# Substitutions in a nanobody against an acyl carrier protein

The target is an acyl carrier protein from Actinomycetes: MTSPATTGPAYAAVLAEVTDALHTVLDDLELDDTPITPDTRFVEDLDLESIDLVTLTAELGGRYGDRVDFPAWFASLELSDIIGLTVGQLVQYIAGCLR

The starting binder is a nanobody, numbered sequentially along its chain: EVQLLESGGGLVQPGGSLRLSCAASGFQSSRRFMSWVRQAPGKGPEWVSGINGMSTIIYYADSVQGRFTISRDNSKNTLYLQMNSLRAEDTAVYYCARTFDRTLLQGIPGVAEYSRGQGTLVTVSS

Here is the predicted structure of the unmutated complex.
Amino acid sequence: MTSPATTGPAYAAVLAEVTDALHTVLDDLELDDTPITPDTRFVEDLDLESIDLVTLTAELGGRYGDRVDFPAWFASLELSDIIGLTVGQLVQYIAGCLR
Amino acid sequence: EVQLLESGGGLVQPGGSLRLSCAASGFQSSRRFMSWVRQAPGKGPEWVSGINGMSTIIYYADSVQGRFTISRDNSKNTLYLQMNSLRAEDTAVYYCARTFDRTLLQGIPGVAEYSRGQGTLVTVSS
């Protein structure tokens, strides 16, 4: 079983961008010093709503341009996948698009 | 661990009233859209009402509009449902739930719960 390609400079750079975008979107008083990690779930752990995810990915879309298509990606996911979606999965999607 | 604990159910005559409560723990409900969902015997779940964290946006199913009032007390992390003018068809187990509305994200209407409590039974019978 191969590990996911979740390390390296490109992955780390995208993770930093996503984390920064999250802090920009979240005027958030509820983090309680809990760090954002690749395992953090947007809905279940951070309690984000659809508007928050739209705002986050619109911000990231501006940073990455036409190389990413977040509306198409979300359209391809089942609702259960969205509810369980992690920061790491978003980073992997972006990194995959940038290759 | 997220827990949602409903209370306040019971037996009531048609036309009567009940107030349900939901104590939340393991998360801060104050920024969350919260819902009441009910399930009548032998039927699928039915969404009843929802309220956003600041109580500025409130929705009701057509079947309960004008009779039920949803509210919350964020200092107690508690959600409420005031049910007036109860009818036999309101008989159900009532659950409070964290729900996710996919409409803005996927362009397809729909709300799904991703957690609920154990429920409280409301029986409306003469």

Nothing here is measured: every structure and every effect on binding is a computed prediction.

## T103P/L104G/Q106F

Is predicted binding increased, decreased or unchanged by T103P/L104G/Q106F? Greatly decreased. In the binder's CDR3, L104 rests against target I51, Q106 hydrogen-bonds to the backbone of target F74 and L77, and T103 has no steady partner. The mutant cannot be placed reliably, and no single substitution can be blamed. The starting sequence remains the best design so far, the base for each new mutant until something beats it.

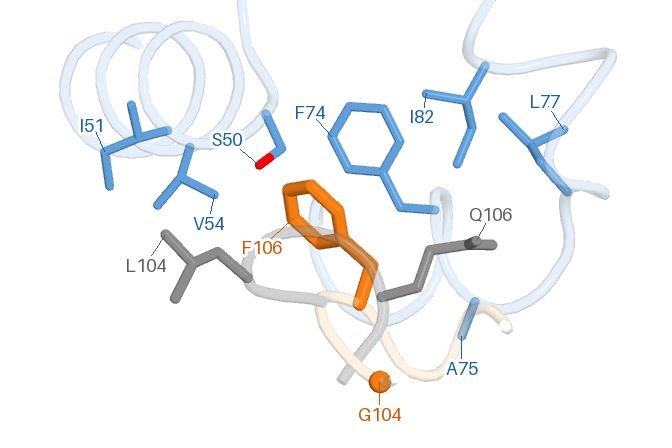
Q106F and L104G near target I51, F74 and L77, with old side chains gray, new ones orange and target residues blue. Each close-up shows one of several predicted models, with close polar atoms joined by dashes; the description keeps to bonds found in a majority of the models.

## Q28T/D101N/Q106F

Is Q28T/D101N/Q106F predicted to bind less well than the best design so far? Yes, far less well. Q28 in CDR1 has no steady contact, while D101 in CDR3 makes a backbone hydrogen bond to target S50. No dependable pose emerges. Suspicion falls on Q106F, shared with the previous mutant, though it again has company.

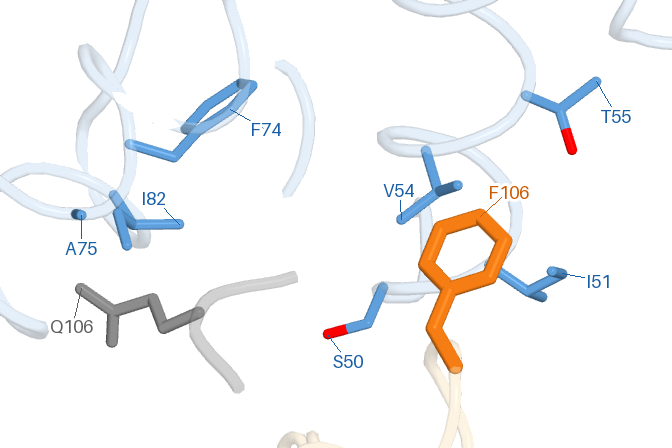
Q106F, laid onto the earlier design's pose, near target F74, A75 and I82.

## Y114F

What does Y114F do to affinity? Predicted affinity increases, and the substitution is kept. This CDR3 tyrosine lies against target V43 and E44 and hydrogen-bonds to target D47. Phenylalanine gives up that bond and sits between target V43 and I83, suggesting that a ring without the hydroxyl suits this hydrophobic patch.

Other contacts shift too. Binder F100 reaches target I83, binder R31 gains a salt bridge to target E30, and binder R32 moves its hydrogen bond from the backbone of target D47 to that of V43. Binder F33 loses its backbone bond to target E49.

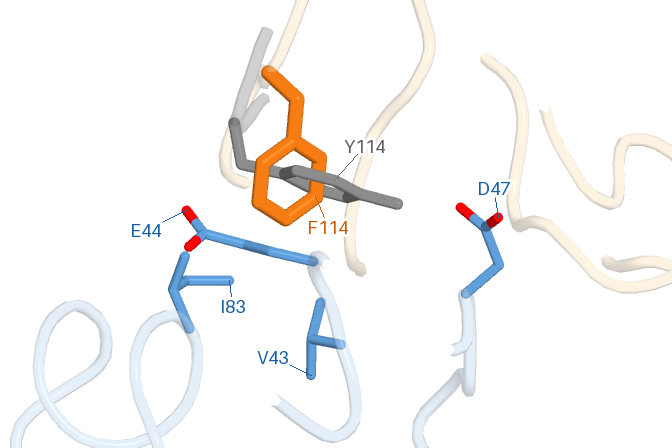
Y114F among target V43, E44, D47 and I83.

## R31Y/N52S/F114D

Which way does R31Y/N52S/F114D move predicted binding? Steeply downward, leaving no trustworthy pose. R31Y in CDR1 removes the charge paired with target E30, and N52S in CDR2 alters a residue that only grazes target E49. F114D swaps the ring against target V43 and I83 for a carboxylate, plausibly a poor match for a greasy patch with acidic neighbours.

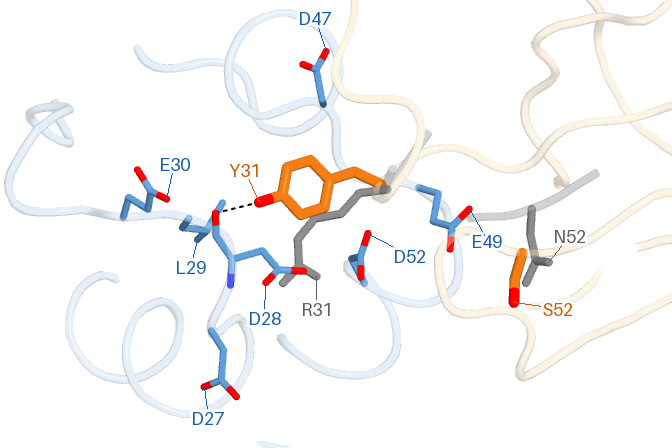
R31Y and N52S with target E30, D47 and E49.

## Q106F

What is the verdict on Q106F alone? Unfavourable, with much weaker predicted binding. Glutamine leans on target I82 while hydrogen-bonding to the backbone of target F74 and L77. Phenylalanine cannot make those bonds, which probably explains why the mutant finds no settled position. Even among hydrophobic side chains, exposed backbone can call for a polar partner.

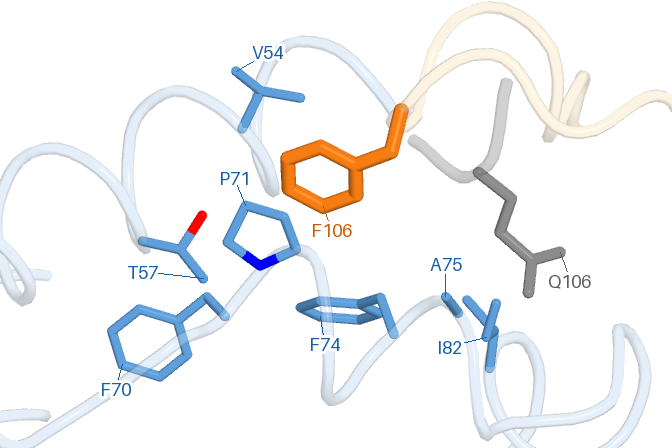
Q106F with target V54, F74, A75 and I82.

## Q28T/R102L/Q106F

Does predicted binding drop with Q28T/R102L/Q106F? Yes, sharply. Binder T28 gains a backbone hydrogen bond to target D47, and L102 in CDR3 touches target L79 as arginine did. Binder F106 still meets target I82, but both backbone bonds are gone. Binder F100 and L105 also lose target L79 and I82, respectively. New salt bridges from CDR1 apparently cannot make up for a loosened CDR3.

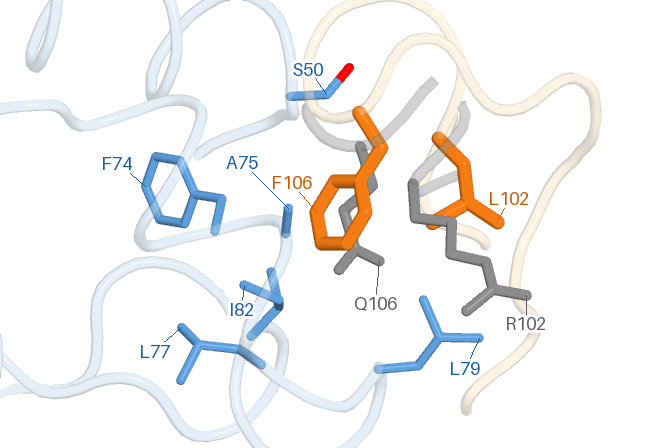
Q106F and R102L near target F74, L77, L79 and I82.

## R32L/F100L/L105M

Does R32L/F100L/L105M leave predicted binding higher, lower or unchanged? Much lower. R32 in CDR1 forms a salt bridge with target D47. In CDR3, F100 spans a patch including target V43, L53, L79 and I82, and L105 meets target L53, F74 and I82. The mutant has no reliable pose, and the lost charge, lost ring or more flexible methionine could each contribute.

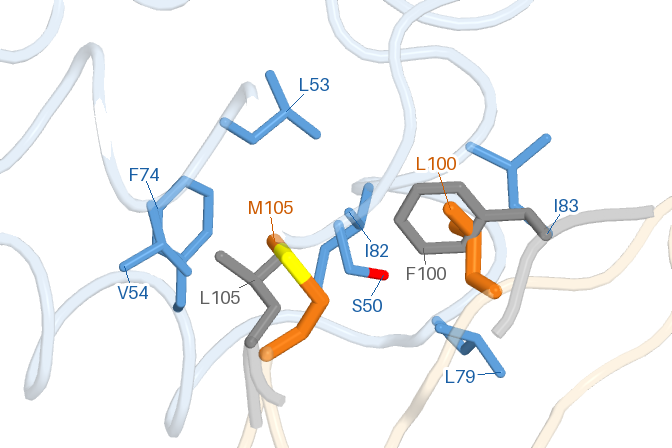
F100L and L105M with target L53, F74, L79 and I82.

## L105Y/A112H/F114Y

Should we expect L105Y/A112H/F114Y to bind less well than the best design so far? Yes, far less well. All three CDR3 positions face hydrophobic residues, with A112 against target L79 and I83, and all three become more polar. F114Y undoes an earlier gain, and tyrosine may be too bulky at 105, but there is no credible complex to check this against.

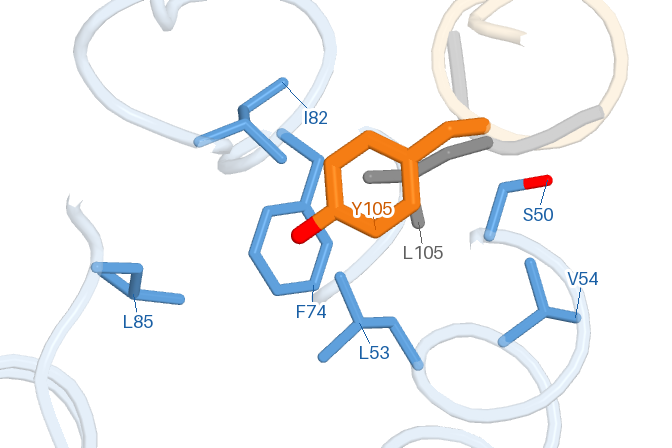
L105Y with target L53, V54, F74 and I82.

## G53D/R102N/A112P

How does G53D/R102N/A112P affect affinity? Computed affinity falls a long way. G53 in CDR2 brushes target E49, which might repel an aspartate. Asparagine shortens the binder side chain lying on target L79, and proline constrains the CDR3 backbone. With the mutant's placement uncertain, these remain possibilities.

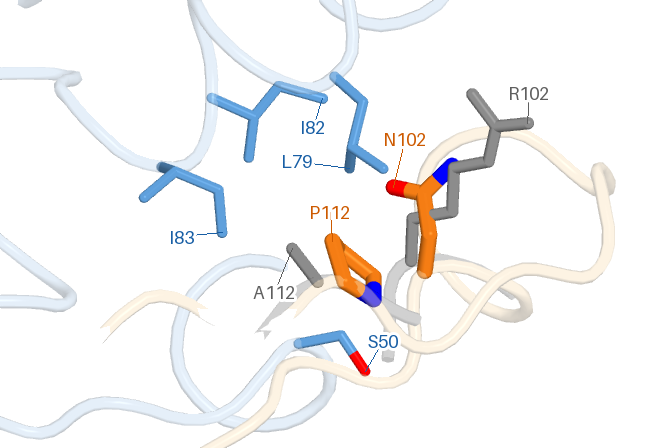
A112P and R102N near target L79, I82 and I83.

## D101R

In which direction does D101R send predicted binding? Far downward, with no convincing pose. Binder D101 contacts target S50 through a backbone hydrogen bond, so the contacts do not explain why its side chain matters. Perhaps aspartate helps shape CDR3, or a second arginine fits badly beside binder R102.

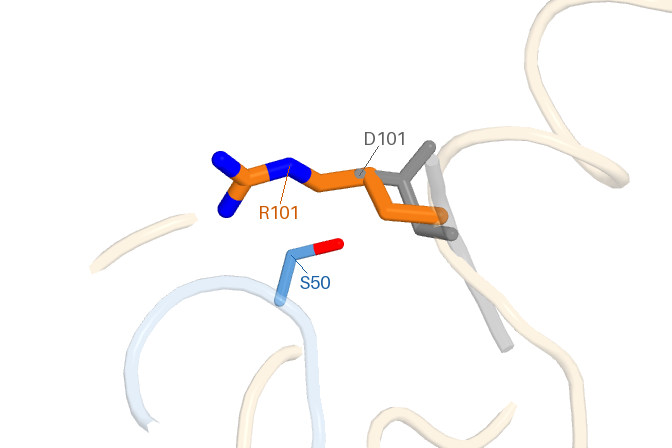
D101R, laid onto the earlier design's pose, beside target S50.

## Q28F/S30G/F33K

What is the verdict on Q28F/S30G/F33K? Favourable: predicted binding improves, and all three CDR1 substitutions are carried forward. Binder F28 only skims target D47 and G30 has no steady partner, while K33 makes a backbone hydrogen bond to target E49. Nearby, binder S29 and R32 gain backbone-mediated bonds with target D47, though the salt bridge to target E30 and the bond to target V43 disappear. The loop seems to settle differently along the acidic stretch, and no one substitution can take the credit.

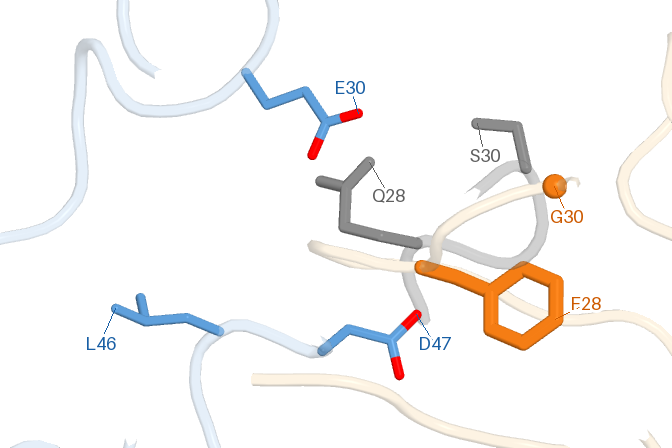
Q28F and S30G near target E30, L46 and D47.

## R32F/D101L/L105A

Does modelled binding drop with R32F/D101L/L105A? Yes, heavily, and no clear pose survives. Binder R32 now forms salt bridges with target D47 and E49 and hydrogen-bonds to the backbone of target D47 and L48, none of which a phenyl ring can do. L105A also trims the side chain covering target L53, F74 and I82, and D101L changes a position already seen to be sensitive.

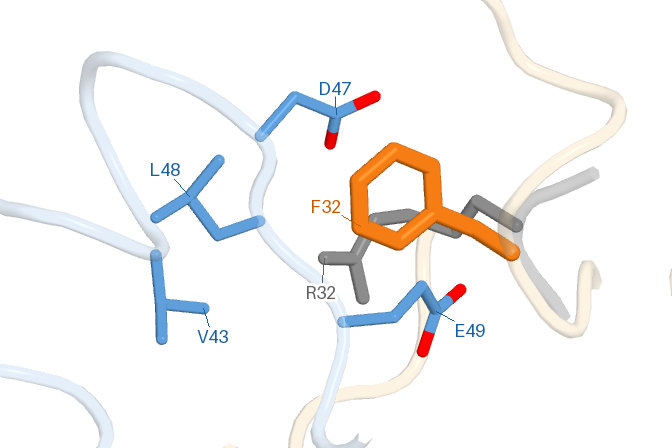
R32F, laid onto the earlier design's pose, with target V43, D47, L48 and E49.

## F28T

Is computed binding increased, decreased or unchanged by F28T? Greatly decreased. Binder F28 has only a glancing contact with target D47, yet the mutant cannot be positioned with confidence. The contacts do not explain this, though an effect on the shape of this version of CDR1 is possible.

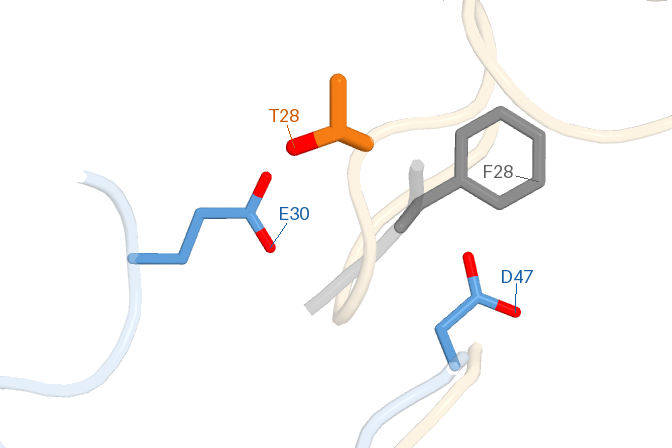
F28T, laid onto the earlier design's pose, near target E30 and D47.

## F28Y/L105D/G110Y

Is F28Y/L105D/G110Y expected to bind less well than the best design so far? Yes, by a wide margin, and its pose is uncertain. L105D is the natural suspect, since it would bury a charge against target L53, F74 and I82. But the binder also gains a hydroxyl at 28 and a large ring at 110 in CDR3, where glycine just reaches target L79.

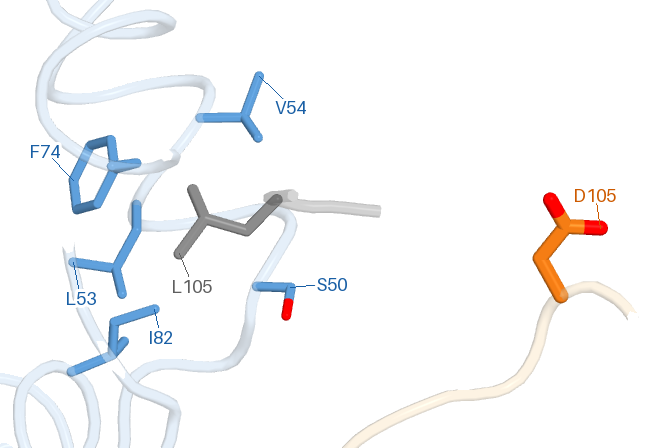
L105D, laid onto the earlier design's pose, with target L53, F74 and I82.

## R102L

What happens to affinity with R102L? Predicted affinity decreases sharply. Leucine keeps the contact with target L79 and adds target I82. However, binder F100 loses target L79 and binder L105 loses target I82, just as in the earlier mutant containing R102L. The leucine may be competing with its own neighbours for the same patch.

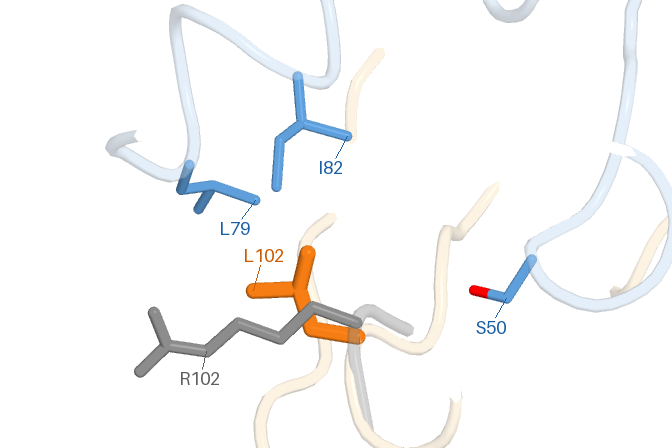
R102L with target S50, L79 and I82.

## S29R/D101S/Q106L

Which way does predicted binding go with S29R/D101S/Q106L? A long way down. R29 in CDR1 adds salt bridges to target D28 and D52, and binder S101 keeps the backbone bond to target S50. Binder L106 rests on target F74 and A75 but lacks glutamine's hydrogen bonds, and binder R32 loses its bond to the backbone of target D47. These losses plausibly outweigh the new charge pairs.

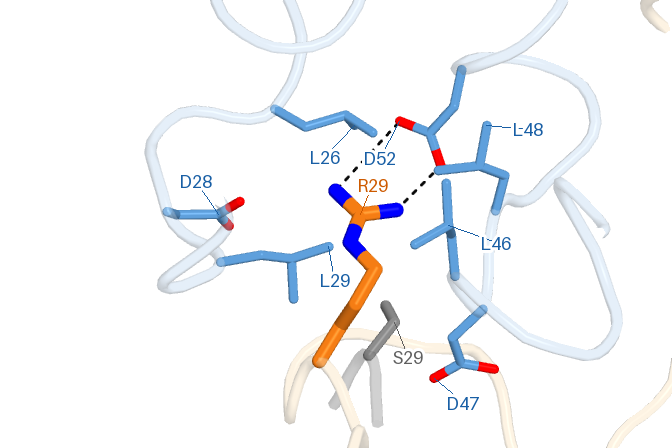
S29R with target D28, D47 and D52.

## R102K

And the verdict on R102K? Unfavourable, with far weaker modelled binding and no secure pose. Lysine preserves the charge of the arginine lying on target L79, so charge alone seems insufficient. Since leucine also fares badly, arginine's reach or flat guanidinium group may be what matters.

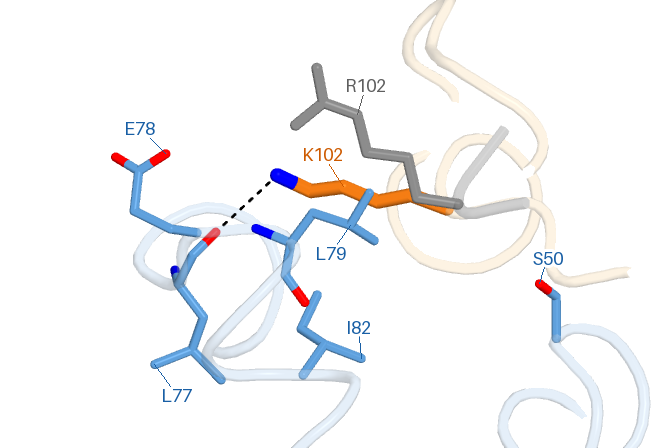
R102K near target E78, L79 and I82.

## F28T/K33F/A112Y

Does predicted binding drop with F28T/K33F/A112Y? No, it climbs, and all three substitutions are kept. Binder Y112 covers target L79 and I83, where alanine reached only L79. Binder F33 retains the backbone bond to target E49, so that bond needs no lysine. Binder R31 picks up target L29, while S29 and R32 give up backbone-mediated bonds around target D47.

The broader packing at 112 is a plausible source of the gain, but it is never tested alone. Notice that F28T, so costly by itself, is tolerated in this company.

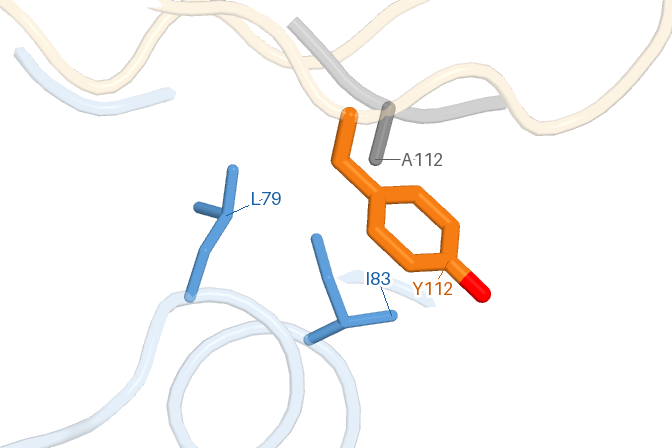
A112Y with target L79 and I83.

## F100T

Does F100T raise predicted binding, lower it or leave it alone? It lowers it greatly. The binder's phenylalanine touches target V43, E49, S50, L79, I82 and I83, whereas threonine reaches only I83. A small polar side chain apparently cannot fill this central space.

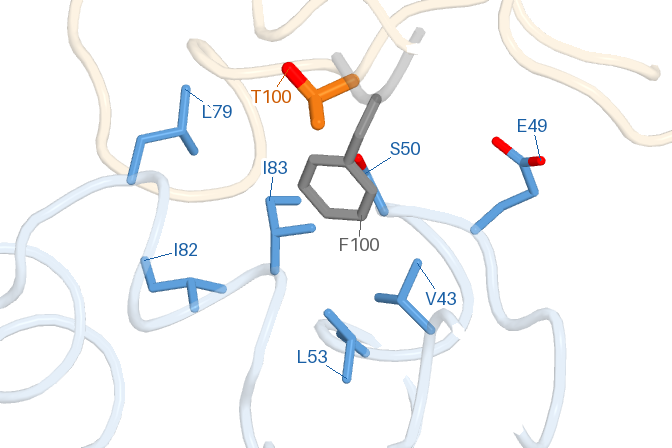
F100T among target V43, E49, S50, L79, I82 and I83.

## The final design

The best design overall is the F28T/K33F/A112Y mutant, which differs from the start by Q28T/S30G/A112Y/Y114F. It is predicted to bind far better than the start, through a confidently modelled interface.

Its sequence is: EVQLLESGGGLVQPGGSLRLSCAASGFTSGRRFMSWVRQAPGKGPEWVSGINGMSTIIYYADSVQGRFTISRDNSKNTLYLQMNSLRAEDTAVYYCARTFDRTLLQGIPGVYEFSRGQGTLVTVSS

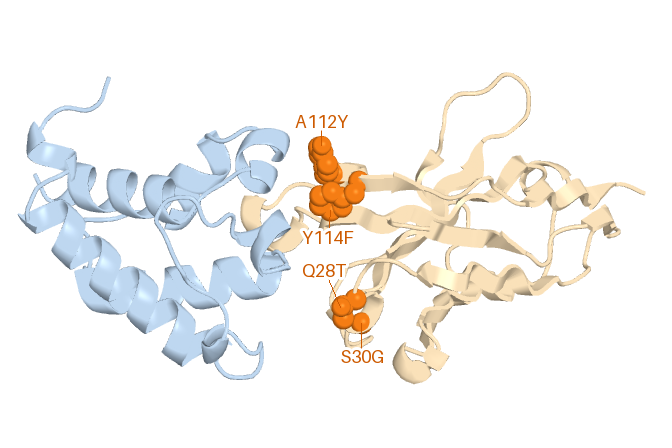
The whole final complex, with the target pale blue, the binder pale orange and side chains that differ from the start as orange spheres.

## What does this target want from a binder?

The predictions favour a CDR3 that covers the target's hydrophobic helical surface: phenylalanine at 100 in the centre, leucine at 105 against target L53, F74 and I82, and phenylalanine over tyrosine at 114. Tyrosine at 112 appears to suit target L79 and I83, though the evidence for 105 and 112 comes only from combined substitutions.

They also favour particular polar residues on the binder: glutamine at 106 to bond with the backbone of target F74 and L77, aspartate at 101, arginine at 102 and, again judging from combined substitutions, arginine at 32 to pair with target D47 and E49. Preferences at binder position 28 depend on the surrounding sequence.

The predictions disfavour shrinking binder F100, replacing Q106 with a hydrophobic residue, exchanging R102 for leucine or even lysine, and placing acids against the hydrophobic patch. A new contact seems to be worth little when it costs the ones that already carry the interface.